Sequence changes in a minibinder designed against a recombinase family protein

The target was a recombinase family protein from Pseudonocardiaceae, possibly a single domain of it.

Target sequence: MSNNYAPQSDPAPHTSRTRVAVYLAGTGITTAIRACLSAHPTWRQIKRTYRDPQPGPLATRPELRRALSDARAGEFDLLLVHSASQVSRNLNELSEILTELDDAGVAFRLATESHFDATSITGLMVTRLMAAFAQYEQEHREQVRRERARRAVR

Starting binder sequence: MSEEERRRRRITPEEEADIERLGRGLPGLSFDENLERVIDFLISKGLTPEEIRDNVPLFKILYKIREEERRRQ

Structure prediction before any mutation:
């Protein structure tokens, strides 16, 4: 069957299907994932789905760690998750995970934000910048707290 | 740009230093000021207006994650 819908005389050849792996942390988040998969007919979901019981530090998420290992092994081309916080609530950790996926040649997509690949060079730059911002903001806030504590002591 | 070319394009040491320098200057600024500085940075790296516009939703997502981190710390 052909997906040719253009009026051109030369139909475009079908591209190879993108092998998509889904990662889930918790329950109740599959509707957006299914909708996203349906919107991309050139994607083929692999049989393995990676599911951890809840979000948390990477050390407590063996299925996410397995997904990263399988990505390095070339088992899939794209990791699809519901939202960025499903992967990490820590910007440094998120930046590291996205870098690992990029190193493996694996795209990263969010089911709730339809149009960008967070592992593009631009997405990696923005993510790294926000991780740096978060680190320096935390250091700045700690310095302010220490200075206020010093002033409060007579 | 092909998938292989995108996979092989890495953030350079000069870009990493610029990222660190910009990140040091963002604390204390408003959301809009932060966004303006990020956009200026991307322009300086030669990105087209379309590429930059496509990354604004990512910036908003990441900024929200930072706000949530801050509330937990």
């Amino acid at each position: 069957m052909s997906n040719n819908y253009a009026p051109q005389s030369d139909p475009a050849p079908h591209t190879s299907r993108t092998r998509v792996a889904v990662y889930l942390a918790g329950t109740g988040i599959t509707t957006a994932i299914r909708a996203c998969l349906s919107a991309h007919p050139t994607w083929r979901q692999i049989k393995r789905t990676y599911r951890d019981p809840q979000p948390g530090p990477l050390a407590t998420r063996p299925e996410l760690r397995r997904a990263l290992s399988d990505a390095r092994a070339g088992e899939f081309d794209l990791l699809l998750v519901h939202s960025a916080s499903q992967v990490s609530r820590n910007l440094n950790e998120l930046s590291e995970i996205l870098t690992e996926l990029d190193d493996a040649g694996v795209a990263f997509r969010l089911a709730t934000e339809s149009h960008f690949d967070a592992t593009s060079i631009t997405g990696l730059m923005v993510t790294r910048l926000m991780a740096a911002f978060a680190q320096y903001e935390q250091e700045h806030r700690e310095q302010v707290r220490r200075e206020r504590a010093r002033r409060a002591v007579r | 740009m092909s998938e292989e070319e995108r996979r092989r394009r890495r953030i350079t040491p000069e870009e990493e230093a610029d990222i660190e320098r910009l990140g040091r200057g963002l604390p204390g600024l408003s959301f809009d000021e932060n966004l303006e500085r990020v956009i200026d940075f991307l322009i300086s790296k030669g990105l087209t207006p379309e590429e930059i516009r496509d990354n604004v939703p990512l910036f908003k997502i990441l900024y929200k994650i930072r706000e949530e981190e801050r509330r937990r710390q």

All structures and outcomes were computed, and none was tested by experiment.

The first variant changed binder arginine 7 to asparagine and isoleucine 61 to lysine, and the modelled interface deteriorated sharply. No reliable pose emerged. In the parent, the best design so far, Arg7 in helix 1 had no steady contact, while Ile61 in helix 4 packed against target Glu113. Position 61 was thus the likelier cause, despite lysine's complementary charge.

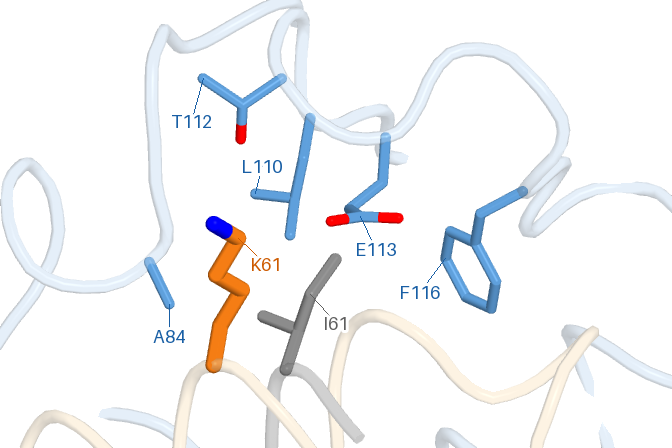
Isoleucine 61 to lysine near target Glu113 and Phe116, with the old side chain gray, the new one orange and target residues blue. Only one of the repeated predictions is pictured each time, with dashes for its possible hydrogen bonds; the discussion ignores those that don't recur across predictions.

Changing leucine 22 to asparagine, glycine 23 to tyrosine and leucine 26 to phenylalanine, all in helix 2, also caused a large deterioration. Tyr23 packed against target Ala132, Phe133 and Tyr136 and formed backbone hydrogen bonds. However, Asn22 only grazed target Leu129, and Phe26 lost leucine's contacts with Leu129 and Phe133. The bulky tyrosine may have displaced its neighbors from this hydrophobic surface.

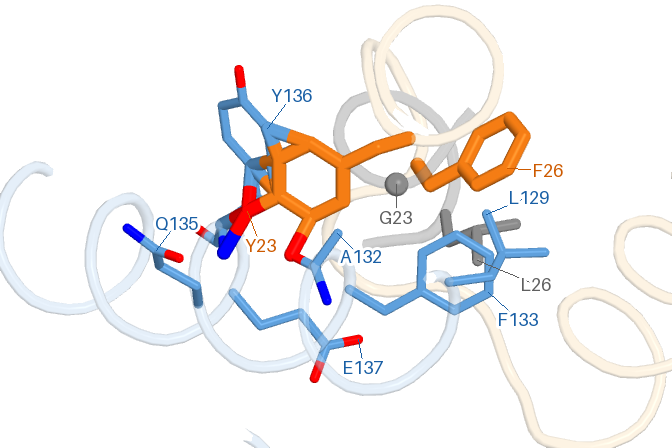
Glycine 23 to tyrosine and leucine 26 to phenylalanine beside target Leu129, Phe133 and Tyr136.

With leucine 22 changed to methionine, isoleucine 61 to arginine and arginine 72 to serine, the modelled interface deteriorated severely. The binder could not be placed reliably. Serine was probably too short to keep Arg72's hydrogen bond to the backbone of target Arg89, and position 61 had again received a positive charge, but neither effect was isolated.

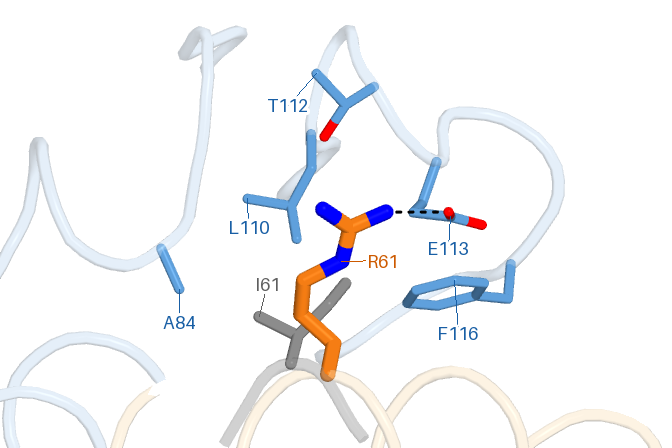
Isoleucine 61 to arginine near target Leu110, Glu113 and Phe116.

The next variant changed phenylalanine 59 to leucine, glutamate 69 to serine and arginine 72 to glutamate in helix 4. Its modelled interface deteriorated. Leu59 kept the contact with target Met130 and added Val126, but positions 69 and 72 lost their hydrogen bonds to the backbone of target Leu91 and Arg89, respectively. Those bonds may have anchored the end of the helix.

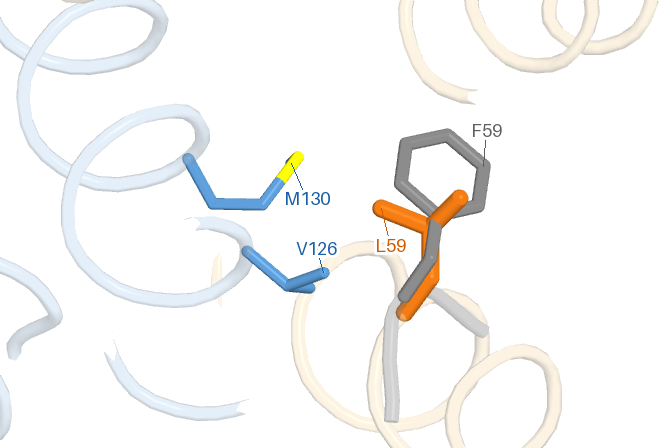
Phenylalanine 59 to leucine beside target Val126 and Met130.

Changing glutamate 20 to lysine and leucine 62 to serine made the modelled interface deteriorate greatly, leaving no dependable pose. Glu20 had formed a salt bridge with target Arg128, which lysine would repel. Leu62 had packed among target Leu91, Val126, Thr127 and Met130, a largely nonpolar pocket that serine would fill poorly. Either change could have been responsible.

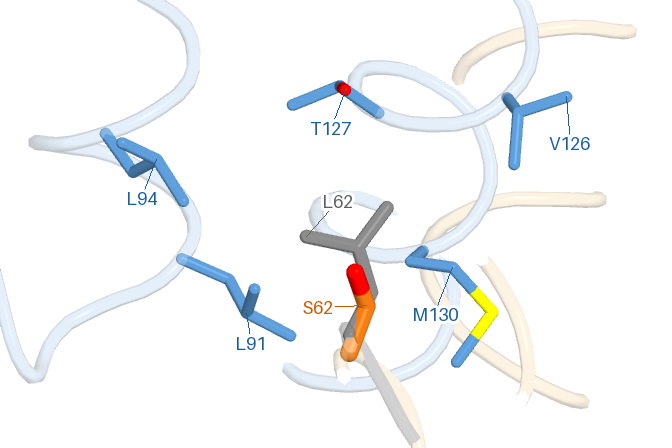
Leucine 62 to serine among target Leu91, Val126, Thr127 and Met130, with the variant overlaid on the parent's pose.

When arginine 9 was changed to glutamate, asparagine 34 to phenylalanine and leucine 47 to histidine, the modelled interface deteriorated. Phe34 in helix 3 gained packing against target Met130 and Phe133, and His47 in a loop hydrogen-bonded to target Thr122. Against these gains, Glu9 kept little of arginine's contact with target Ile121. The contacts did not clearly explain the result.

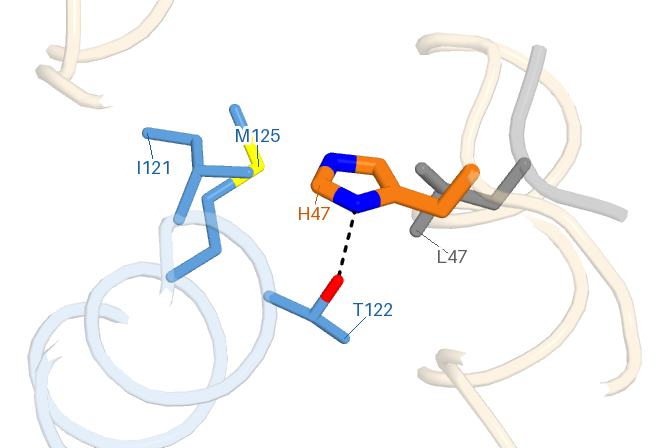
Leucine 47 to histidine beside target Ile121, Thr122 and Met125.

A variant changing glycine 23 to alanine, valine 38 to phenylalanine and arginine 66 to tyrosine showed a severe deterioration. It gave no trustworthy pose. Val38 in helix 3 had packed against target Leu129, where a ring may have been too large, and tyrosine could not preserve Arg66's salt bridge with target Glu137.

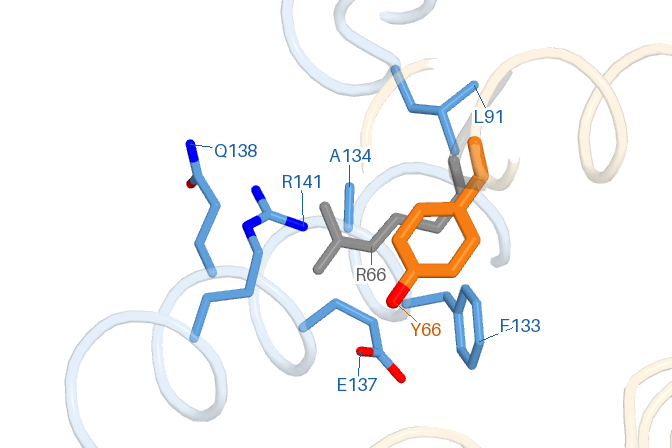
Arginine 66 to tyrosine near target Ala134, Glu137 and Arg141.

Glycine 23 to alanine was then combined with proline 27 to isoleucine and arginine 66 to phenylalanine, and the modelled interface improved. Ala23 packed against target Ala132, Phe133 and Tyr136, which glycine had only brushed, and Ile27 in the following loop reached target His140. Phe66 packed against target Phe133, Ala134 and Glu137, giving up the salt bridge but removing a positive charge near target Arg141. Better nonpolar packing was a plausible explanation, and it suggested that Ala23 had not caused the preceding result. This variant became the parent.

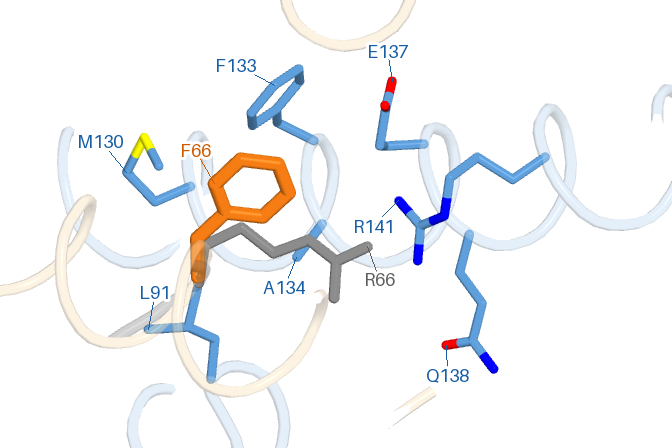
Arginine 66 to phenylalanine beside target Phe133, Ala134, Glu137 and Arg141.

Changing isoleucine 27 to glutamate, phenylalanine 66 to methionine and glutamate 69 to glutamine left the modelled interface essentially unchanged. Glu27 traded packing against target Tyr136 and Glu137 for a hydrogen bond to His140. Met66 covered much the same hydrophobic patch as phenylalanine, and Gln69 kept the bond to target Leu91. The parent was retained.

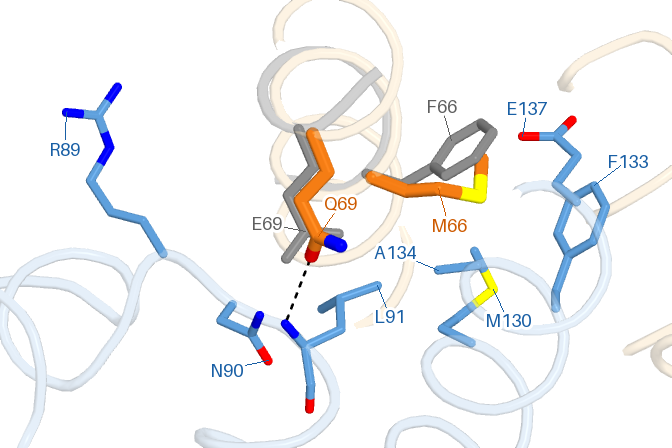
Phenylalanine 66 to methionine and glutamate 69 to glutamine near target Leu91, Met130 and Phe133.

With arginine 10 changed to lysine and glutamate 69 to glutamine, the modelled interface improved. In the loop after helix 1, Arg10 had formed a salt bridge with target Asp103, whereas Lys10 also reached Asp102. Gln69 maintained the hydrogen bond to the backbone of target Leu91, probably as a better donor than glutamate. The contributions could not be separated, and both changes were carried forward.

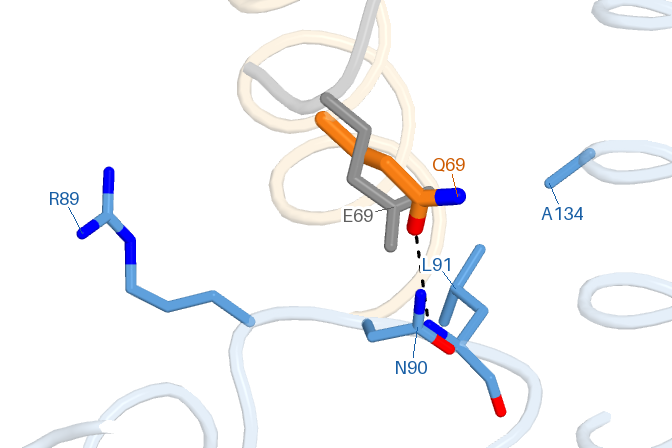
Glutamate 69 to glutamine beside target Asn90 and Leu91.

The modelled interface deteriorated when aspartate 54 was changed to asparagine and leucine 62 to phenylalanine. Position 54 in helix 4 made only marginal contact either way. Phe62 kept leucine's partners and added target Leu94, but binder Leu42 lost contact with target Val126. The ring may have overfilled the pocket.

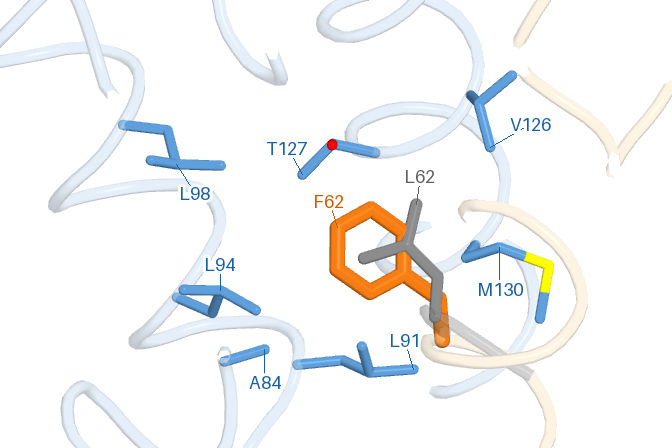
Leucine 62 to phenylalanine among target Leu91, Leu94, Val126 and Met130.

Changing lysine 10 to proline, leucine 22 to valine and arginine 24 to proline made little difference to the modelled interface. Val22 and Pro24 kept their respective contacts with target Leu129 and Tyr136, while Pro10 lost the salt bridges. New packing by binder Phe41, Leu42 and Lys45 around target Met125 and Leu129 may have compensated. The parent was kept.

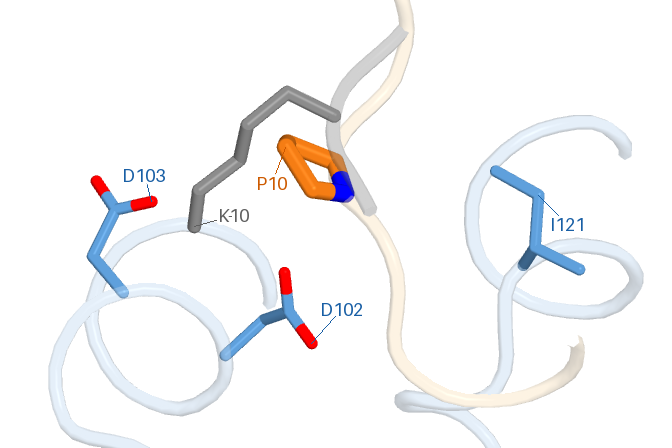
Lysine 10 to proline near target Asp102, Asp103 and Ile121.

A further variant changed isoleucine 61 to leucine, isoleucine 65 to tyrosine and arginine 72 to tryptophan, and its modelled interface deteriorated sharply. Leu61 touched the target only lightly, as isoleucine had in this parent. Tyr65 gained a hydrogen bond to the backbone of target Ser85 but lost packing against Arg89, and Trp72 had no steady contact. Losing hold of the target's Arg89 loop was a plausible cause.

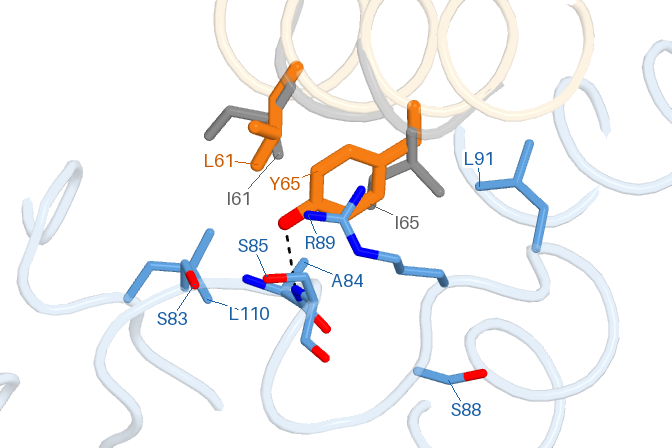
Isoleucine 65 to tyrosine and isoleucine 61 to leucine near target Ala84, Ser85, Arg89 and Leu91.

Changing glutamate 15 to aspartate, asparagine 34 to serine and valine 38 to alanine improved the modelled interface. Asp15 in helix 2 still packed against target Met125, while Ser34 and Ala38 made less contact than their predecessors. Binder Leu42 and Lys45 gained packing against Met125, so the smaller side chains may have let helix 3 settle differently. This variant became the parent.

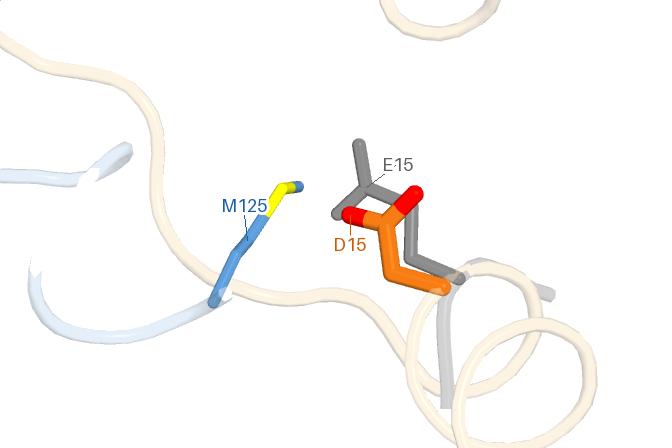
Glutamate 15 to aspartate beside target Met125.

With alanine 23 changed to methionine, phenylalanine 59 to tyrosine and glutamate 68 to tryptophan, the modelled interface deteriorated greatly. No reliable pose was obtained. Glu68 had made no steady contact. Methionine may have crowded Ala23's site against target Ala132, Phe133 and Tyr136, or Tyr59 may have buried a hydroxyl beside target Val126 and Met130.

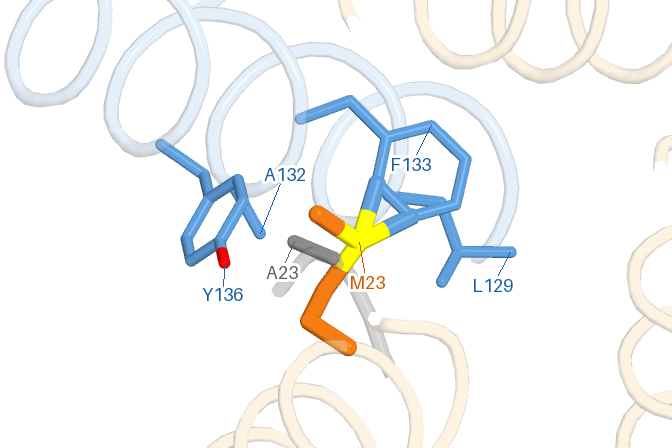
Alanine 23 to methionine beside target Leu129, Ala132, Phe133 and Tyr136.

Changing alanine 23 to arginine, arginine 24 to glutamate and leucine 26 to isoleucine likewise produced a large deterioration. The pose was again uncertain. The replaced residues had covered target Leu129, Ala132, Phe133 and Tyr136. Every variant with a large residue at position 23 had fared poorly, suggesting limited room, although each carried other changes.

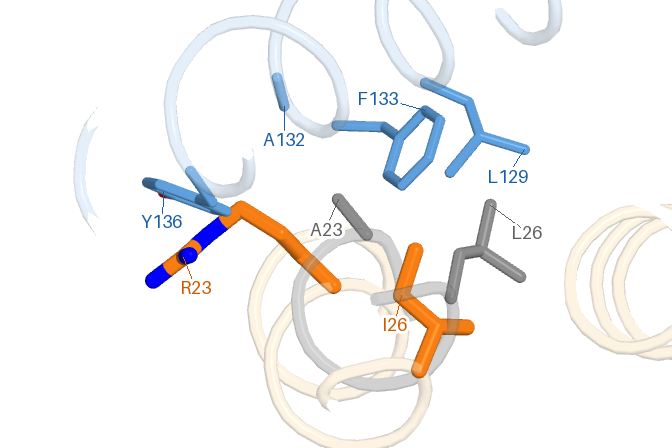
Alanine 23 to arginine and leucine 26 to isoleucine near target Leu129, Phe133 and Tyr136, with the variant overlaid on the parent's pose.

The best design carried Lys10, Asp15, Ala23, Ile27, Ser34, Ala38, Phe66 and Gln69. Its modelled interface was confidently predicted and greatly improved over the start.

Final binder sequence: MSEEERRRRKITPEDEADIERLARGLIGLSFDESLERAIDFLISKGLTPEEIRDNVPLFKILYKIFEEQRRRQ

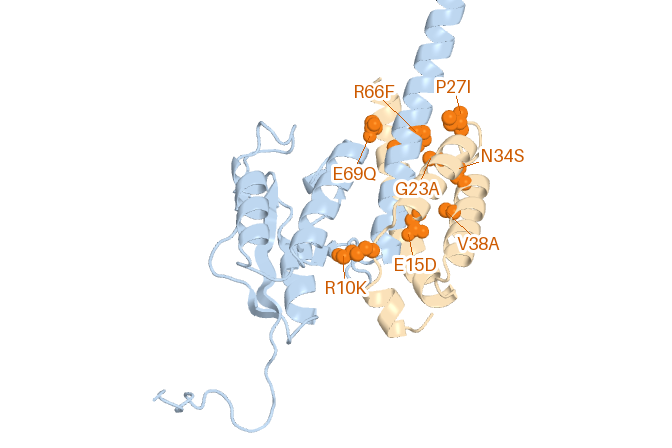
The final complex, with the target pale blue, the binder pale orange and side chains that differ from the start as orange spheres.

Overall, the predictions favored closely fitting nonpolar side chains along the target helix from Ile121 to Tyr136. Binder Ile19, Leu22, Ala23 and Leu26 covered it from helix 2, and Leu58, Phe59, Leu62 and Phe66 from helix 4, with valine apparently tolerated at 22 and methionine at 66. At the edges, they favored Glu16 opposite target Arg128, and Ile65, Gln69 and Arg72 against target Arg89 and Leu91. Because changes were always combined, the cautions remained inferences: avoid bulk at binder positions 23 and 38, positive charge at 61, a small polar or aromatic residue at 62, and loss of the backbone hydrogen bonds from 69 and 72.